# A minibinder against a nematode fibronectin type I domain

The surface this binder covers is mostly β-strand, with one exposed strand near the target's C-terminus, a neighboring patch of aromatic and aliphatic side chains, and a loop to one side. The target is the abnormal cell migration protein 18-like fibronectin type I domain-containing protein from Tylenchomorpha, and the binder has 63 residues.

Target sequence: MESKIKTILTLITLFALIANIYGQGVCVHQGKEYRNGEEWTYRSFIMRCDVHHNYWQTKVVACVSLMGDRIPVGGQKSDRHGLWKCIQDPSGNTRLVQE

Starting binder: MLEEVTEEEFERKIREYEEMREKAPPGGGVYVVAFRVRKKDDSTVLVFVAIPIGPYPPPEEEN

Modelled complex:
């Protein structure tokens, strides 16, 4: 009984450590895995996976206008709907503004 | 149909989302919300906002 319990706890601990390492190697967004440097579009934003030694994050690198134009953070573009600005503030929020 | 808000209501709602993100488990995604924001000069702008989930600024990388 006690020996089997120790063995089970050891296996659970090893699995948790292995899963933690693999989880640090990818970003997870809406149940999908992305690799370091991989980009994808989510709603009006283009995301990028940044993987570090002890954490990962999803960063916004661009906005996408209603016309489908890619607007890098800090940029702007005019189209038939107006002027689209892609603004990132110090709190990390990214705004796509149609003026 | 997008919710129309004043500038003050917009800032309050953004703060509410930021408070919720601090309570969210680590996941590295974003919340995306949209508003039509009415300015004091009675003009409106369409605003889409991506709000990071989890701690901000992110922790420094360890070597």
């Amino acid at each position: 009984m006690e020996s089997k319990i120790k063995t089970i706890l050891t296996l659970i601990t090893l699995f948790a450590l292995i899963a933690n390492i693999y989880g640090q190697g990818v970003c997870v967004h809406q149940g999908k895995e992305y690799r370091n440097g991989e980009e994808w579009t989510y709603r009006s934003f283009i995301m990028r996976c940044d993987v570090h030694h002890n954490y990962w994050q999803t960063k916004v690198v661009a906005c996408v206008s209603l016309m489908g134009d890619r607007i890098p953070v800090g940029g702007q573009k005019s189209d038939r709907h107006g002027l689209w600005k892609c603004i990132q503030d110090p709190s990390g929020n990214t705004r796509l503004v149609q003026e | 149909m997008l919710e129309e808000v004043t500038e003050e209501e917009f800032e309050r709602k953004i703060r509410e989302y930021e408070e919720m993100r601090e309570k969210a488990p680590p996941g590295g995604g974003v919340y995306v919300v949209a508003f039509r924001v009415r300015k004091k000069d009675d003009s409106t702008v369409l605003v889409f906002v991506a709000i990071p989930i989890g701690p901000y600024p992110p922790p420094e990388e360890e070597n």

At the start, the binder's third strand pairs with the target's Thr94, Leu96 and Gln98. Its second strand lies over the target's Tyr42, Phe45 and Met47, its helix meets Asn93 and Arg95, and its tail reaches His53 and Tyr55.

The structures and binding outcomes are all predictions, with no measured affinities behind them. Each mutant is built on the running best and compared with it. Mutated residues always belong to the binder, and the residues they contact to the target.

## The paired strand and its neighbors

The first mutant combines Phe10 to His, Leu46 to Tyr, Val49 to Leu and Pro52 to His. Phe10 and Val49 rest on the target's Arg95, Leu46 pairs with Gln98, and Pro52 covers Gly92 and Asn93. In simulations, this mutant is predicted to bind far less favorably than the starting design. No reliable pose emerges, so the cause is unclear, though three larger side chains may crowd the paired strand.

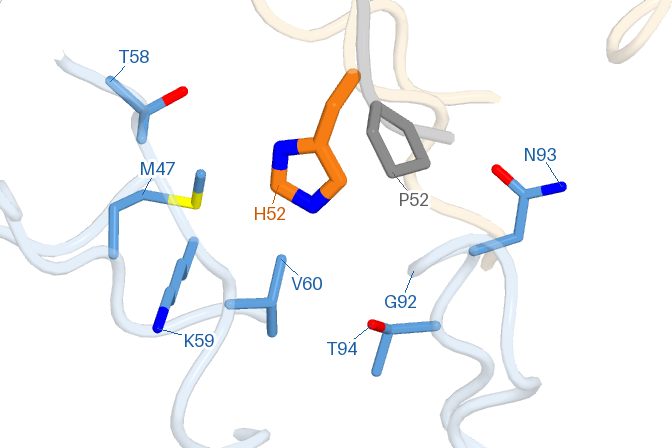
Pro52 to His near the target's Thr58, Gly92 and Asn93, with the old side chain gray, the new one orange and target residues blue. Dashes in these pictures mark polar contacts in a single prediction; the text goes by what most predictions agree on, which may be fewer bonds.

Next come Gly29 to Gln, Asp42 to Gly and Val45 to Arg. Gly29 grazes the target's His29 and Thr58, Asp42 has no stable partner, and Val45 sits on Val97. The combination is likely a large improvement, and it becomes the running best. Gln29 now lies against His29, Arg45 spans Val97 and Gln98, and Gly42 makes no lasting contact. The binder's Val30 and Leu46 also gain contacts, while its tail loses some. The longer side chains probably extend the interface at both ends, although the credit cannot be divided.

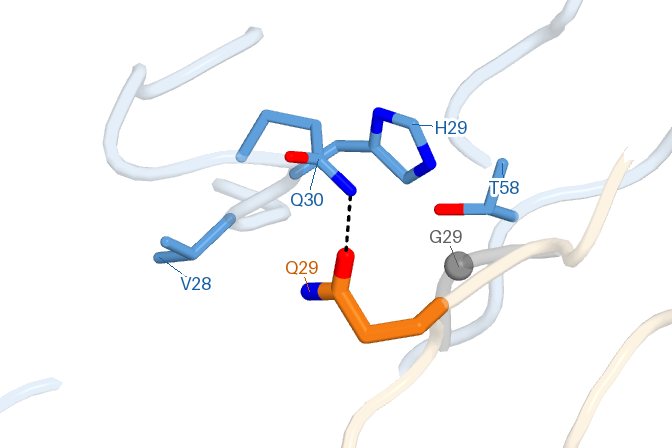
Gly29 to Gln beside the target's Val28, His29 and Gln30.

Ile14 to Ala, Gly28 to Ala and Val49 to Thr follow. Ile14 brushes the target's Asn93 and Arg95, Gly28 makes a backbone hydrogen bond to Thr58, and Val49 leans on Arg95. With these mutations, binding is predicted to weaken sharply. Thr49 still meets Arg95, but Ala28 loses the Thr58 bond, and Ala14 only skims Arg95. Position 28 may need the backbone freedom of glycine.

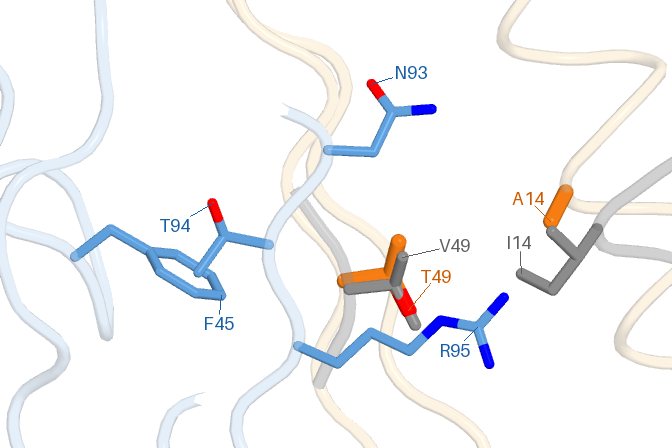
Val49 to Thr and Ile14 to Ala, with the target's Asn93, Thr94 and Arg95.

The next mutant carries Val30 to Leu and Pro52 to Asn. Val30 hydrogen-bonds to the target's His29 through its backbone and touches Met47 and Thr58, while Pro52 sits on Gly92. The mutant's computed binding falls far short of the running best. Leu30 contacts Tyr42 and Met47 but gives up His29 and Thr58. Asn52 finds the Thr58 backbone, while the binder's Gly28 loses its bond to that residue, suggesting that the second strand is displaced.

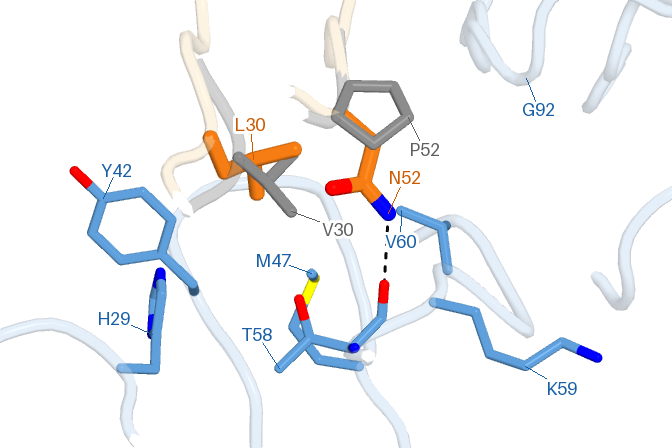
Val30 to Leu and Pro52 to Asn among the target's Tyr42, Met47, Thr58 and Gly92.

## The tail loop and the aromatic patch

Glu18 to Asn alters a helix residue that hydrogen-bonds to the target's Asn93, and Pro58 to Leu alters a tail residue now without a stable partner. The pair is predicted to enhance affinity, and both mutations are carried forward. Asn18 bonds to Ser91 as well as Asn93. Leu58 lies along Asn54, Tyr55 and Trp56 and pairs with the Asn54 backbone. Unlike proline, leucine has a backbone NH to donate, which may help anchor the tail.

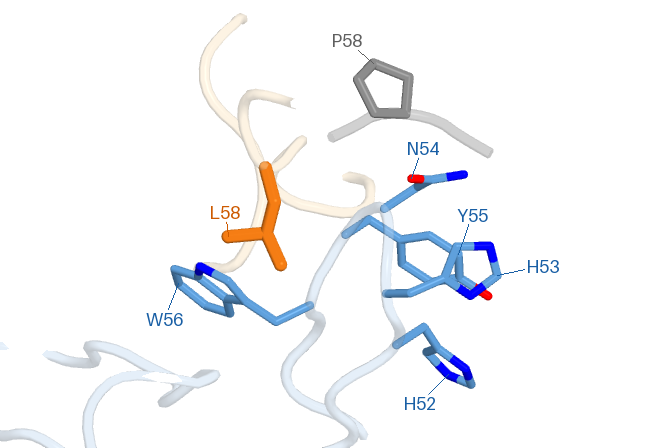
Pro58 to Leu by the target's Asn54, Tyr55 and Trp56, with the old binder laid onto the new pose.

Now Glu11 to Arg joins Val32 to Ile and Ala50 to Met. Glu11 forms a salt bridge with the target's Arg95, Val32 covers Tyr42, Arg43 and Phe45, and Ala50 touches Phe45 while pairing with Thr94. The modelled hold on the target is much weaker, and no dependable pose is found. Charge repulsion from Arg95 and crowding near Phe45 are both plausible causes.

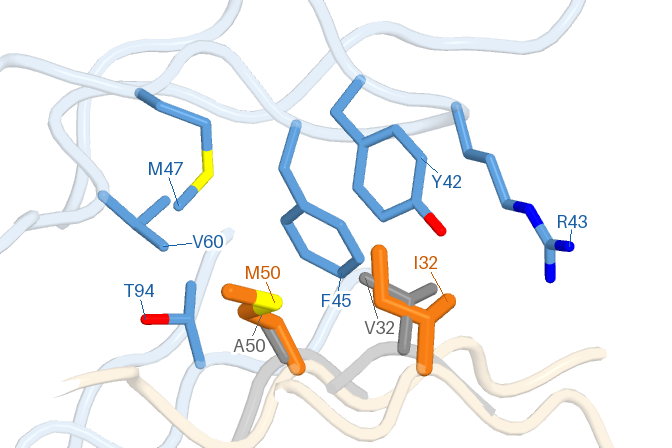
Ala50 to Met and Val32 to Ile around the target's Tyr42, Phe45 and Met47.

Val32 to Pro, again at the aromatic patch, comes with Pro55 to Glu, Tyr56 to Ala and Leu58 to Phe. Pro55 rests on the target's Tyr55, Tyr56 pairs with Trp56, and Leu58 runs along Asn54 to Trp56. In simulations, this mutant is predicted to bind less favorably than the running best. Pro32 keeps Tyr42 and Arg43 but not Phe45, and Glu55 has no partner. Ala56 and Phe58 touch Trp56, but both backbone pairings are gone, so a loosened tail may be responsible.

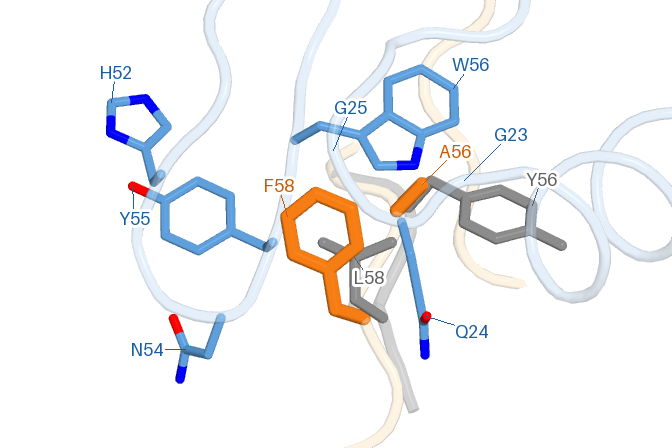
Leu58 to Phe and Tyr56 to Ala near the target's Asn54, Tyr55 and Trp56, with the old binder laid onto the new pose.

## Along the strand edges

Gly28 to Pro, Leu46 to Thr, Val49 to Ser and Tyr56 to Asp arrive together. Gly28 bonds to the target's Thr58, Leu46 contacts Trp84 and Gln98, Val49 lies on Asn93 and Arg95, and Tyr56 pairs with Trp56. This is likely a major setback. The complex has no trustworthy pose, but proline restricts the backbone and the other mutations all remove nonpolar surface, so several causes are possible.

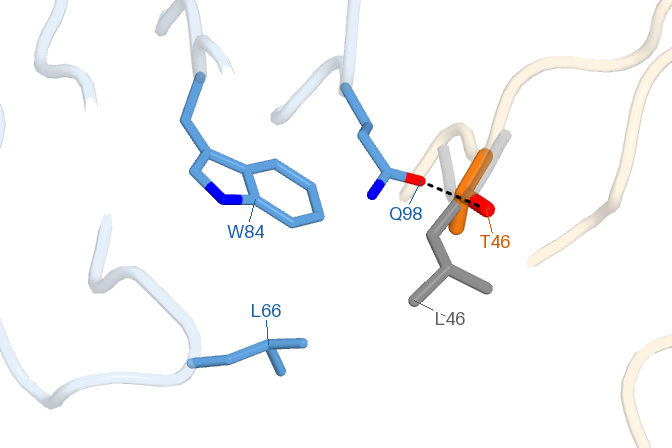
Leu46 to Thr beside the target's Leu66, Trp84 and Gln98.

Val47 to Glu and Ile51 to Ser replace residues that rest on the target's Val97 and Asn93, respectively. If they are introduced, binding is expected to weaken greatly. Glu47 keeps Val97 and forms a salt bridge with Arg95, and Ser51 hydrogen-bonds to Asn93. However, the binder's Glu11 loses its own bridge, and its Arg45 comes close to the like-charged Arg95. The new polar contacts apparently do not repay the loss of two branched, strand-favoring side chains.

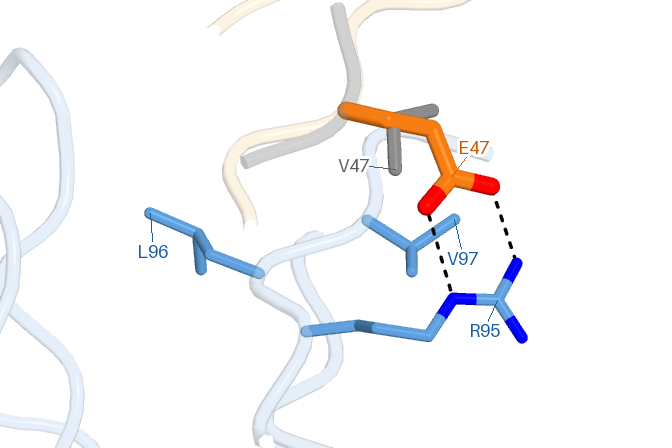
Val47 to Glu alongside the target's Arg95, Leu96 and Val97.

Next are Gln29 to Phe and Arg45 to His. Gln29 lies on the target's His29 and bonds to the Val28 and Gln30 backbones, while Arg45 covers Val97 and Gln98. The mutant's predicted binding underperforms the running best. Phe29, whose ring cannot make those bonds, hardly reaches His29. His45 shifts to Glu99 and the Gln98 backbone, and the binder's Leu46 leaves Trp84. Long, flexible polar side chains seem to fit these sites better than rings.

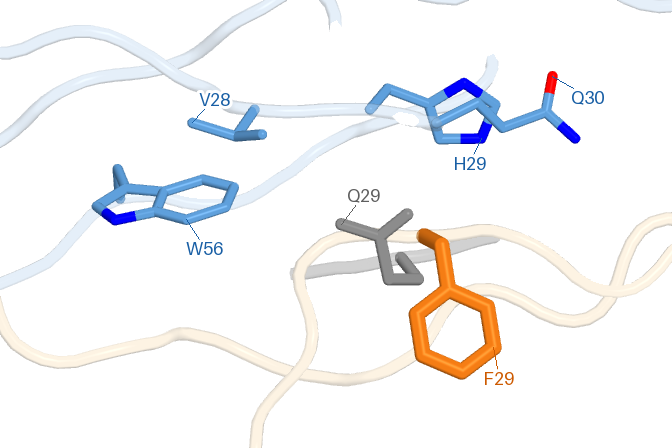
Gln29 to Phe by the target's Val28, His29 and Gln30.

## Around the target's Phe45

Val49 to Leu, Ala50 to Met and Tyr56 to Ile change residues that contact the target's Asn93 and Arg95, its Phe45 and Thr94, and its Trp56, respectively. The set is predicted to lower affinity markedly. Met50 reaches Tyr42, Met47 and Val60 too, and Ile56 keeps Trp56, but Leu49 only skims its neighbors. The binder's Asn18, Gly28 and Gln29 each lose a hydrogen bond, as though the added bulk has shifted the binder.

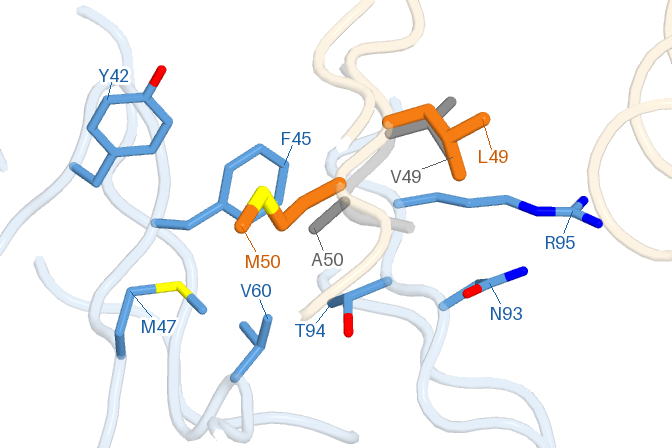
Ala50 to Met and Val49 to Leu with the target's Phe45, Met47, Val60 and Arg95.

Another mutant has Phe10 to Val, Gln29 to Glu, Phe48 to Trp and Ala50 to Asp. Phe10 touches the target's Arg95, Gln29 touches His29, Ala50 touches Phe45, and Phe48 nestles among Ser44, Phe45, Trp84 and Leu96. The computed hold is far weaker. Trp48 keeps the same partners, but Val10 scarcely meets Arg95 and Glu29 disengages. Asp50 puts a charge against Phe45 and Val60, which is probably costly.

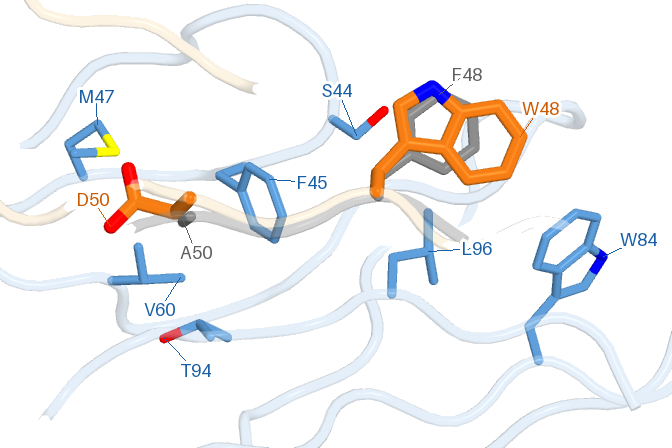
Phe48 to Trp and Ala50 to Asp among the target's Phe45, Val60, Trp84 and Leu96.

Phe10 to Asp, Gly28 to His and Ala50 to Asn replace residues that meet the target's Arg95, Thr58 and Phe45, in that order. In simulations, the mutant's predicted binding is much less favorable. Asp10 forms a salt bridge with Arg95, but the binder's Glu11 loses its own, and His28 has no stable contact. Asn50 sits against Phe45, Met47 and Val60, seemingly poor surroundings for an amide.

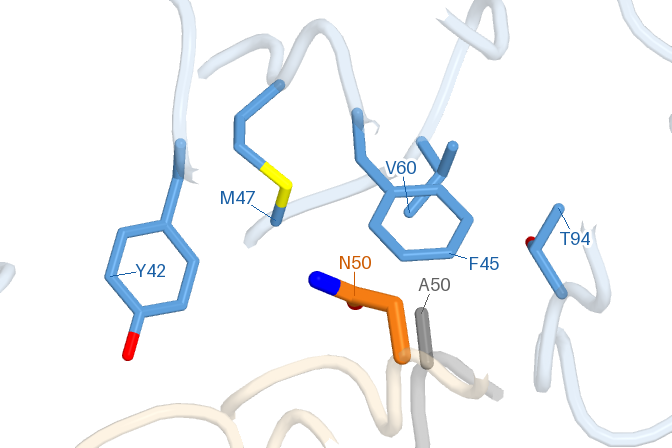
Ala50 to Asn facing the target's Phe45, Met47 and Val60.

Glu11 to Ile, Val30 to Ile, Phe48 to Tyr and Ala50 to Phe come next. Glu11 bridges to the target's Arg95, Val30 meets His29, Met47 and Thr58, and the other two lie on Phe45. Together they are likely a severe setback. The salt bridge disappears, Ile30 makes only glancing contacts, and Tyr48 loses Trp84. Phe50 reaches Met47 and Val60, yet hydrogen bonds elsewhere break. Every replacement of Ala50 has accompanied a large predicted loss, which suggests limited room, though none was tested alone.

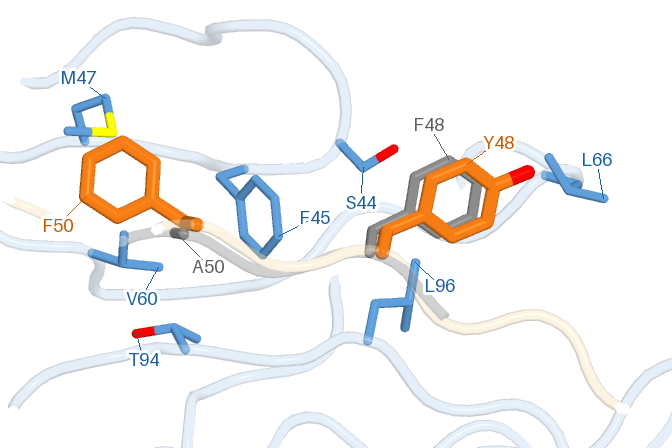
Phe48 to Tyr and Ala50 to Phe near the target's Phe45, Met47 and Leu96.

## The helix and the loops

In the mutant with Met20 to Ala, Tyr56 to Ala and Asn63 to Gln, only Tyr56 has a stable partner to begin with, the target's Trp56. Binding is predicted to stay about the same, and the running best is retained. Ala56 keeps both the packing and the backbone pairing, so the tyrosine ring looks dispensable. The other two positions still make no lasting contact.

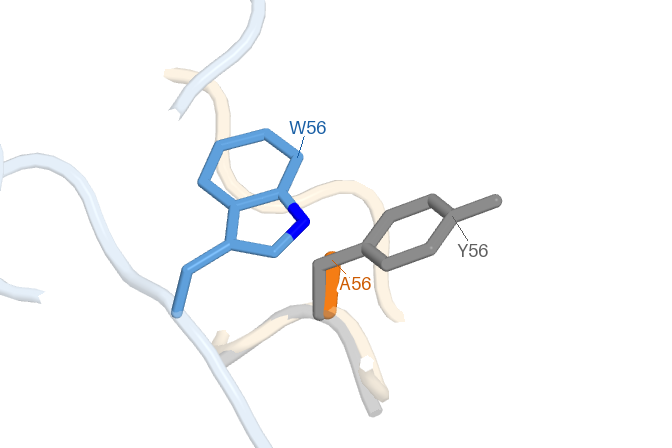
Tyr56 to Ala against the target's Trp56.

Arg21 to Pro is paired with Glu60 to Asp. Arg21 hydrogen-bonds to the target's Asn93 and the Ser91 backbone, whereas Glu60 has no regular partner. Modelled binding falls below the running best. Neither new residue engages the target, and the binder's Asn18 also loses Ser91. Proline removes the arginine's bonds and may distort the helix, making it the likelier cause.

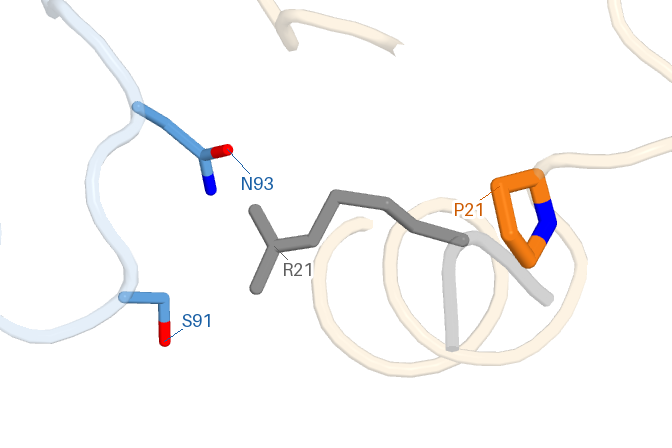
Arg21 to Pro near the target's Ser91 and Asn93.

Gly27 to Thr, Val32 to Pro, Tyr56 to Ala and Glu62 to Ala make up the next mutant. Gly27 grazes the target's Trp56, Val32 covers Tyr42, Arg43 and Phe45, Tyr56 pairs with Trp56, and Glu62 has no stable partner. The set is predicted to enhance affinity and becomes the running best. Pro32 loses Phe45 and the other contacts are unchanged, so they do not explain the gain. The earlier mutant sharing Pro32 and Ala56 may therefore have suffered from its changes at positions 55 and 58.

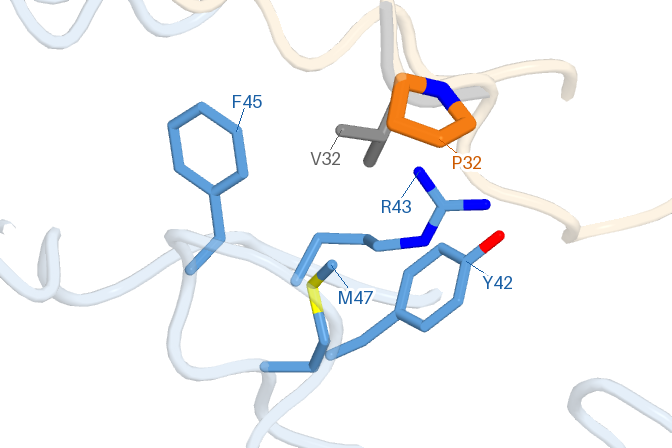
Val32 to Pro over the target's Tyr42, Arg43 and Phe45.

## What the target asks of a binder

That last mutant is the best overall, predicted to bind far better than the start and with a confidently modelled interface. It carries Asn18, Thr27, Gln29, Pro32, Gly42, Arg45, Ala56, Leu58 and Ala62.

Final binder: MLEEVTEEEFERKIREYNEMREKAPPTGQVYPVAFRVRKKDGSTRLVFVAIPIGPAPLPEEAN

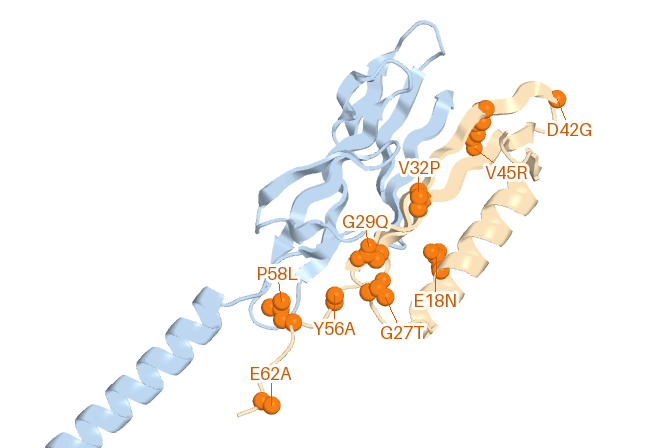
The final complex, with the target pale blue, the binder pale orange and side chains that differ from the start as orange spheres.

Since the mutations came in groups, preferences at single positions remain inferences. The predictions favor a binder strand paired with the target's Thr94, Leu96 and Gln98, carrying nonpolar Leu46, Val47, Phe48, Val49 and Ile51, a small Ala50 against the target's Phe45, and Pro52 over its Gly92. They favor the binder's Phe10 and acidic Glu11 at the target's Arg95, and the hydrogen-bonding Asn18 and Arg21 at its Ser91 and Asn93.

On the flanks, they favor a flexible Gly28, a compact Val30, and long polar side chains at binder positions 29 and 45. In the tail, backbone pairing with the target's Asn54 and Trp56 appears to matter, with Pro55 and Leu58 preferred and alanine sufficient at 56.

The predictions argue against bulk or polarity at binder positions 49 and 50, replacing Gly28, putting proline in the helix at 21, and adding salt bridges that merely displace an existing one.